The starting design was a 65-residue helical minibinder set against a Roadblock/LAMTOR2 domain-containing protein from the Asgard group.

Target sequence: MGMCKNMPAMPKREIFEQIIQNITSKYPDVYAALFISPEGFPINSWGLSMERAEEVSALLSSLIGKTKEIIFQVKEGADMQFIDVQTTQGRIRIAPQPEYILVTMAHA

Starting design: MSKIEKILAKAKKNLEKNKFTEKELMKSFRKTADDVIEQAEKDGKTLDETIDSLIKVAAIYLKFA

A model of the two together, with the target as the first chain:
Amino acid sequence: MGMCKNMPAMPKREIFEQIIQNITSKYPDVYAALFISPEGFPINSWGLSMERAEEVSALLSSLIGKTKEIIFQVKEGADMQFIDVQTTQGRIRIAPQPEYILVTMAHA
Amino acid sequence: MSKIEKILAKAKKNLEKNKFTEKELMKSFRKTADDVIEQAEKDGKTLDETIDSLIKVAAIYLKFA
Repeated sequence: MGMCKNMPAMPKREIFEQIIQNITSKYPDVYAALFISPEGFPINSWGLSMERAEEVSALLSSLIGKTKEIIFQVKEGADMQFIDVQTTQGRIRIAPQPEYILVTMAHA
Repeated sequence: MSKIEKILAKAKKNLEKNKFTEKELMKSFRKTADDVIEQAEKDGKTLDETIDSLIKVAAIYLKFA
């Protein structure tokens, strides 16, 4: 019975893994990618250690929640589609969905 | 309706009309994802636009997984 409590079912896990593989194999500027659960835990990751993925997941979950509050306060009826963070070394894109969040990190 | 939107709609309709084993579901998913990537390249889509399209493929197939 070796079931992991936070692991999605086999077809769902493979879908997440395949999406990351498609992104990372096709777009070499992407140096990290991960799926995050709505609760703030990593579902899977690439290019980050498990410890780092856990830290990033928790921080981004908090950021997403705060961003939604800001949007509600300043533009009633608007929904967040994504967050883009431009850095001196690249870009982080956060694309939330109802059941998961995709995060990609790419060089400039 | 864009060509990528047509690919997504076709995949969604096929999943709604048919029963797929896990293996058939994954084969269909890989084909749809590849088609979306190929069409995005033909359409000159950015990395971000392609990722957004792949997220939509995932959203469709996760409902049937």

The binder's second helix lay along a target helix, with M26, F29 and I37 covering the target's surface from E14 to K26. Its third helix reached across to the target's strands, where binder D48 and D52 met an arginine patch and I55 rested on target Q97 and L102. Every structure and binding outcome described here was predicted by computation rather than measured.

## Trial 1: K63A

K63A, in the binder's third helix, left predicted binding essentially unchanged. Neither lysine nor alanine kept up any contact with the target, which probably explains why losing a long, charged side chain mattered so little. The starting design remained the current lead.

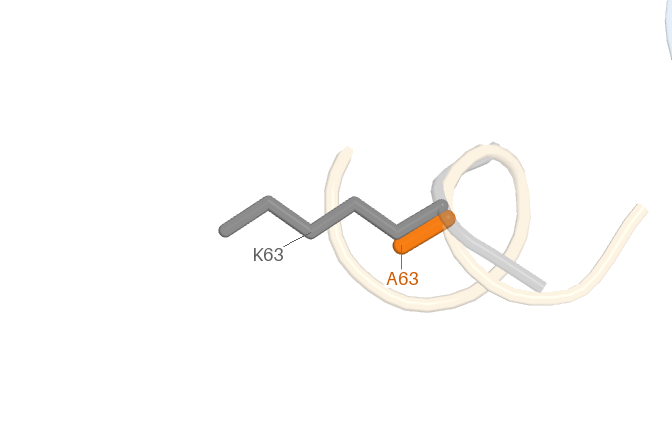
K63A, with the old side chain gray and the new one orange; target residues, blue in close-ups, are too distant to appear here. Dashes in these pictures mark polar contacts in a single prediction; the text counts only contacts that most of the models share.

## Trial 2: T50W

With T50W in the third helix, predicted affinity decreased. Threonine had rested against target Y27, while tryptophan also spread over N22, I23 and K26. Touching more of the target did not help, perhaps because the bulky ring was hard to accommodate, and threonine stayed.

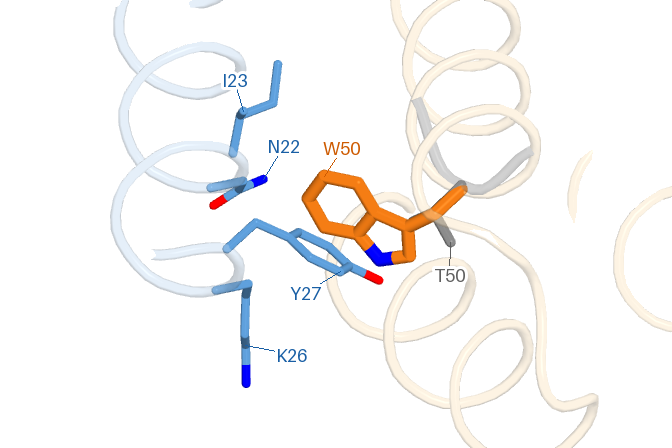
T50W beside target N22, I23, K26 and Y27.

## Trial 3: L54V

L54V, one turn further along, gave a poorer predicted binder and was dropped. Both side chains lay against target I19, so the contacts alone do not explain the loss. Valine is shorter and less suited to helices than leucine, and either property could have contributed.

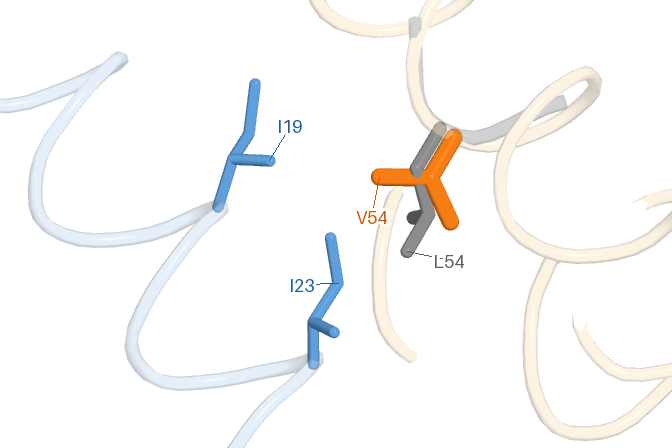
L54V with target I19 and I23.

## Trial 4: L47K

L47K, at the start of the third helix, improved predicted binding. Leucine had touched Y27 and V30 in a target loop. Lysine kept the Y27 contact and formed a salt bridge with target D29, although it also came near the positive charge of R91. Binder I51 meanwhile traded target T104 for Y27. Lysine plausibly suits this spot because its carbon chain can lie against a ring while its tip reaches an acid. This variant became the current lead.

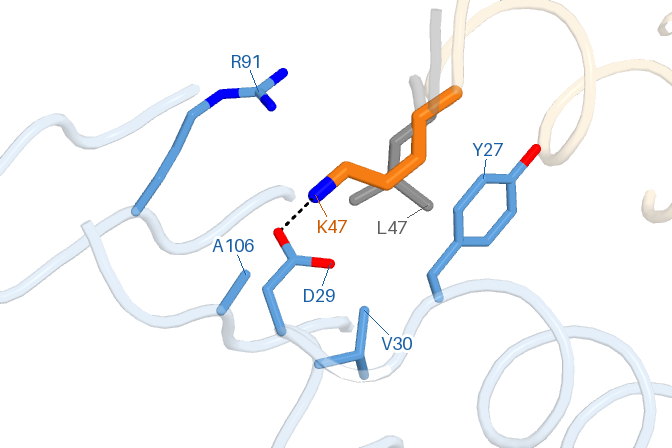
L47K among target Y27, D29, V30, R91 and A106.

## Trial 5: E22F and K47S

When E22F in the second helix was combined with K47S, the modelled interface deteriorated. Phenylalanine kept contact with target P11 and added E14. Serine still touched target Y27 and hydrogen-bonded to R91, but the bridge to D29 was gone, as was the one from binder D48 to target R93. Lost charge pairing is a likely cause, though neither edit was isolated. Both were discarded.

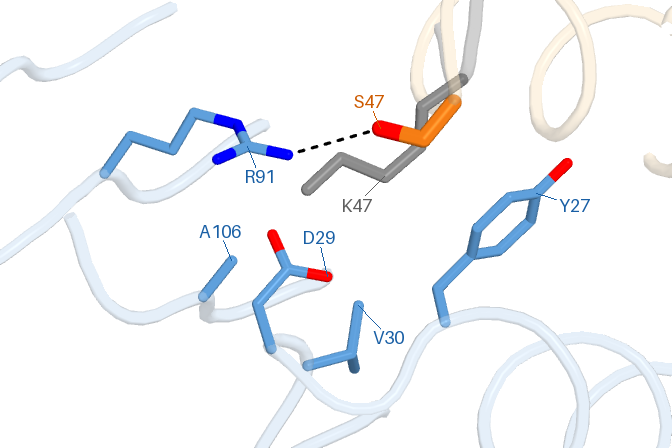
K47S with target Y27, D29, V30, R91 and A106.

## Trial 6: R30K and L62F

Predicted affinity was lower with R30K and L62F, and neither was kept. In the second helix, lysine stayed against target Q18 but lacked arginine's salt bridge to E14. Near the end of the third, phenylalanine met the same target residues as leucine: K12, I15, F16 and Y100. Either the missing bridge or a poorer fit of the rigid ring could be responsible.

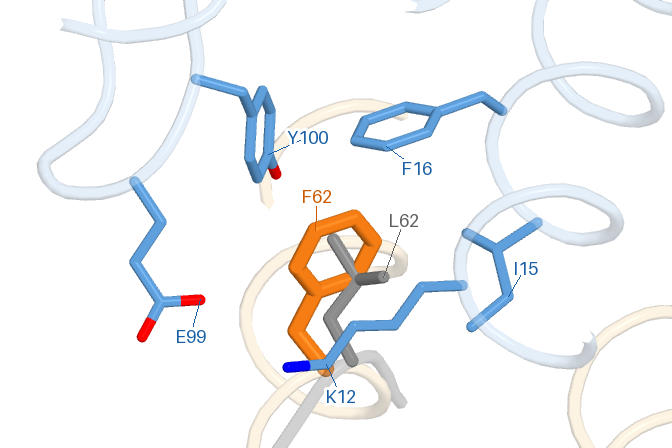
L62F among target K12, I15, F16, E99 and Y100.

## Trial 7: E22K and F29S

The second-helix edits E22K and F29S left predicted affinity about the same. Serine gave up phenylalanine's packing against target I15, Q18 and I19 for a hydrogen bond to Q18. Lysine stayed on target P11 and took over the salt bridge to E14 from binder R30. Gains and losses may have cancelled, and the current lead stood.

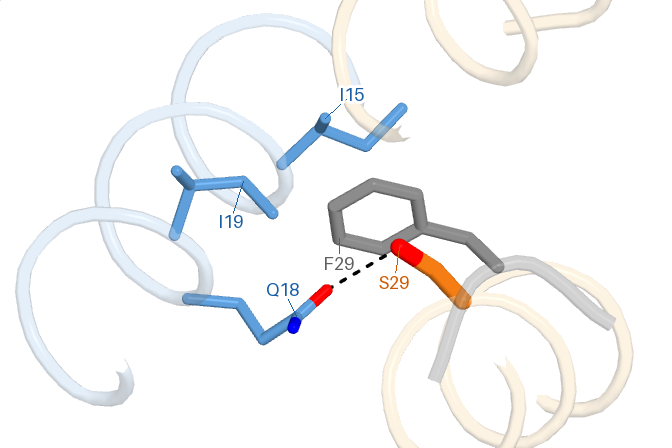
F29S facing target I15, Q18 and I19.

## Trial 8: L54H

L54H reduced predicted binding. Histidine retained the contact with target I19 and hydrogen-bonded to N22, but binder I37 lost touch with N22, and binder T50 lost a hydrogen bond it made to target Y27 in the current lead. The polar ring seems to have gained its bond at its neighbours' expense, so leucine stayed.

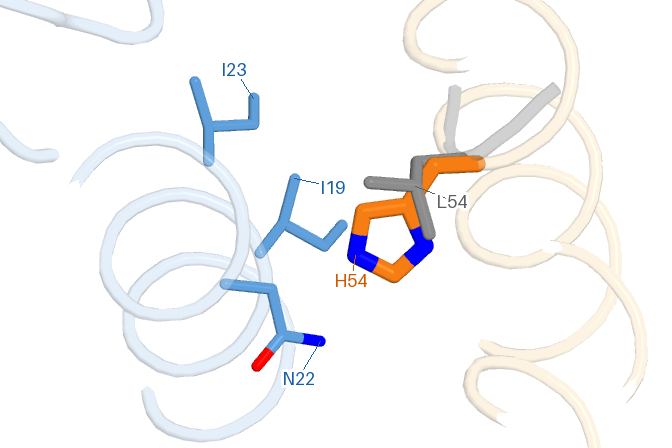
L54H next to target I19, N22 and I23.

## Trial 9: D48A

D48A, early in the third helix, made a poorer predicted binder and was set aside. Aspartate had formed salt bridges with R91 and R93 on the target's strand surface, whereas alanine merely touched R93. This suggests that the arginine patch favours a negatively charged partner.

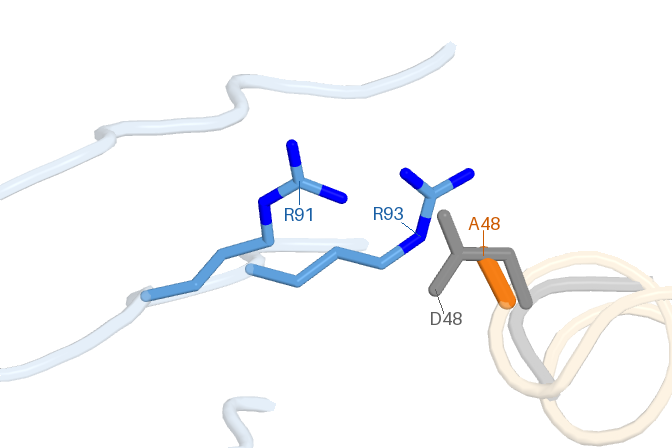
D48A opposite target R91 and R93.

## Trial 10: E22D and A58I

Predicted affinity increased with E22D and A58I. Aspartate touched target P11 just as glutamate had. In the third helix, alanine had reached only target I19, while isoleucine also met I15, F35 and Y100. Filling this hydrophobic patch is the likelier source of the gain, although the edits were not separated. Some interactions lapsed, including binder R30's salt bridge to target E14 and binder I55's backbone hydrogen bond to target Y100. Both edits entered the current lead.

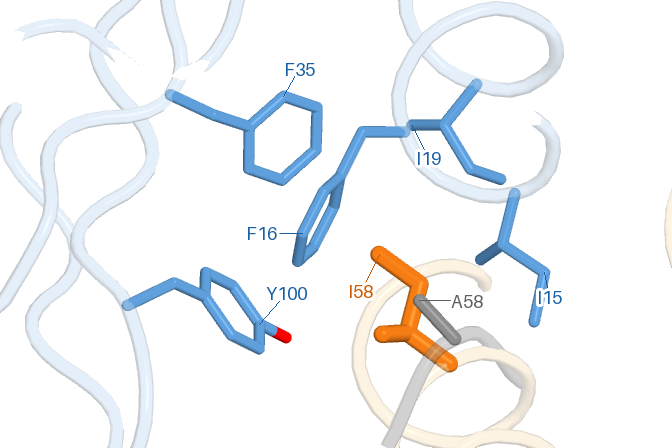
A58I among target I15, F16, I19, F35 and Y100.

## Trial 11: T50I

T50I sharply reduced predicted binding and was not retained. In the current lead, threonine both lay against target Y27 and hydrogen-bonded to it. Isoleucine, which has no hydroxyl, only grazed that residue. Together with the tryptophan result, this points to a preference for a small polar side chain here.

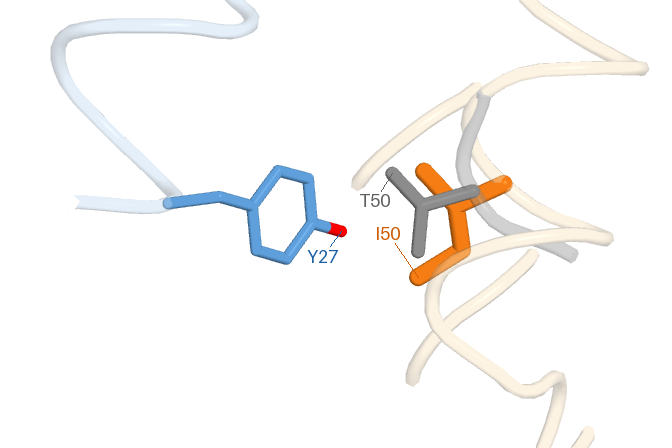
T50I beside target Y27.

## Trial 12: D48S

With D48S, predicted affinity was far lower. The variant could not be placed reliably on the target, so its contacts cannot be described. Serine, like alanine, lacks the charge that paired with target R91 and R93, which may account for both losses. Aspartate stayed.

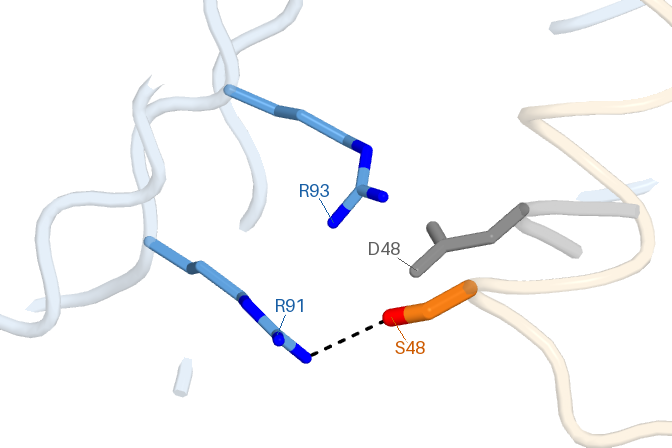
D48S with target R91 and R93.

## Trial 13: L54F and I55Y

The adjacent third-helix edits L54F and I55Y produced a much poorer predicted binder. Phenylalanine extended from target I19 to N22 and I23. Tyrosine kept isoleucine's contacts with target Q97 and L102, adding packing and backbone-mediated hydrogen bonds at A95 and Y100. However, binder T50 lost its hold on target Y27. The larger rings may together have disturbed the seating of the helix, and neither was kept.

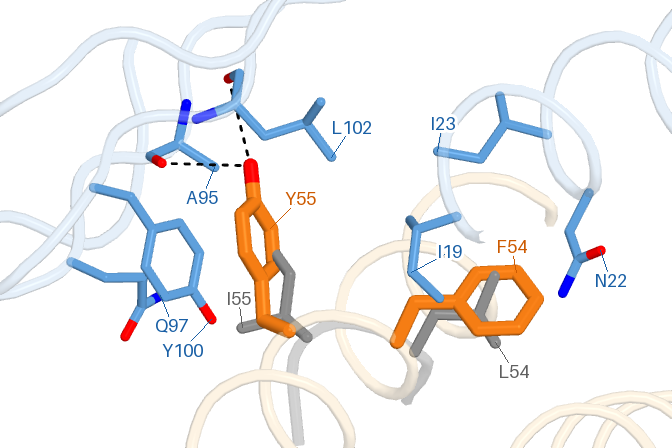
L54F and I55Y with target I19, N22, I23, A95, Q97, Y100 and L102.

## Trial 14: F29S and K47Y

Under F29S and K47Y, the modelled interface deteriorated badly. Serine scarcely reached target Q18 and left I15 and I19 altogether. Tyrosine lay against target Y27 and V30 and hydrogen-bonded to T104, but could not replace the salt bridge to D29. F29S had been tolerated earlier, which casts suspicion on K47Y, but that was in another lead and alongside another edit. The current lead was retained.

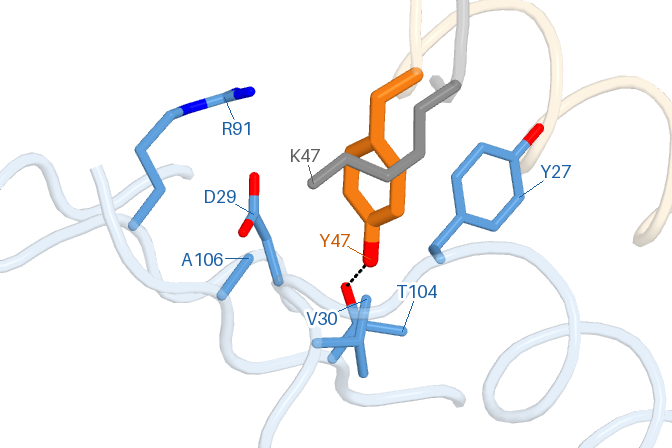
K47Y among target Y27, D29, V30, R91, T104 and A106.

## Trial 15: A59N

A59N, in the third helix, gave a better predicted binder. Alanine had no lasting contact in the current lead, whereas asparagine hydrogen-bonded to target Q97 and Y100 and rested against the latter. Its amide can both donate and accept hydrogen bonds, which probably suits these polar partners. The edit was carried forward.

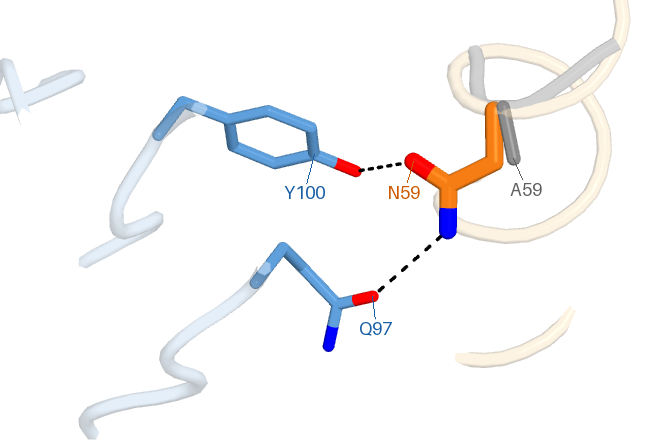
A59N beside target Q97 and Y100.

## Trial 16: T46V and N59I

Predicted affinity decreased steeply with T46V and N59I. In the loop before the third helix, threonine had only brushed target Y27, and valine made no stable contact. Isoleucine touched target Q97 without asparagine's hydrogen bonds. The binder also shifted, its M26 moving from target E14 toward Q18 and I19. Losing the amide may have let it slide, though a role for T46V cannot be excluded. Both edits were dropped.

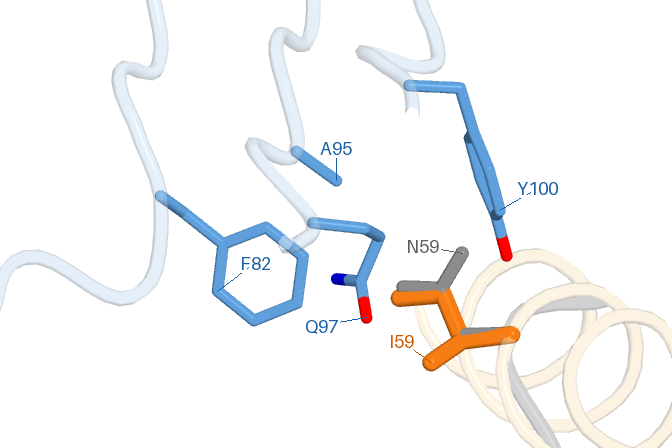
N59I, with the old binder laid onto the new pose, near target F82, A95, Q97 and Y100.

## Trial 17: I55V

After I55V, predicted binding was practically unchanged. The shorter valine still touched target Q97 but no longer reached L102, suggesting that this contact contributed little. The current lead kept isoleucine.

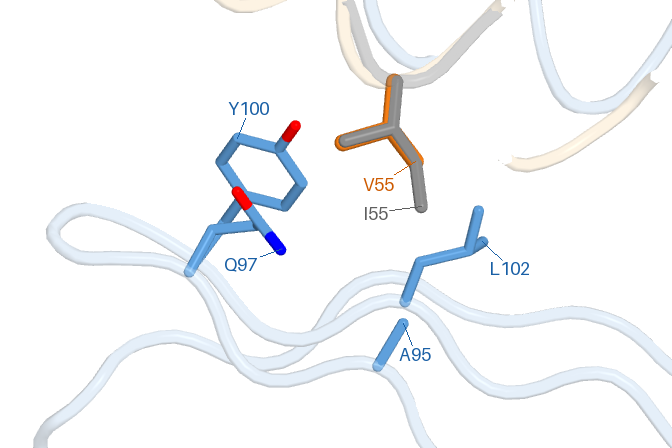
I55V with target A95, Q97, Y100 and L102.

## The resulting design

The best design overall carried L47K, E22D, A58I and A59N. Its predicted affinity was far higher than that of the start, and its interface was modelled with confidence.

Final design: MSKIEKILAKAKKNLEKNKFTDKELMKSFRKTADDVIEQAEKDGKTKDETIDSLIKVINIYLKFA

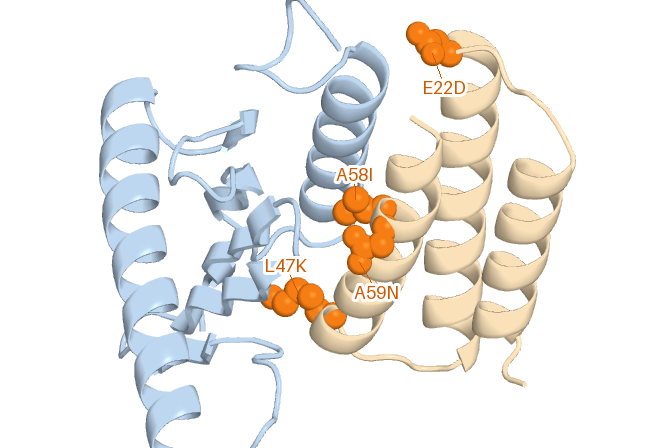
The whole final complex, with the target pale blue, the binder pale orange and the side chains that differ from the start as orange spheres.

The predictions favour a binder whose third helix matches each part of the target in turn. At its start, that means complementary charges: lysine at position 47 for target D29, and aspartate at 48 for target R91 and R93. A small hydrogen-bonding threonine at 50 suits target Y27. Further along, leucine at 54 and probably isoleucine at 58 suit the hydrophobic surface around target I19, while asparagine at 59 supplies hydrogen bonds to target Q97 and Y100. Binder M26, F29 and L62 complete the hydrophobic cover, and positions 55 and 63 tolerated shorter side chains.

The predictions argue against removing the paired charges, replacing the polar residues at binder positions 50 and 59 with hydrophobic ones, or shortening the leucine at 54. They also discourage aromatic rings along the third helix: every variant that introduced one was a poorer predicted binder, even when the ring touched more of the target.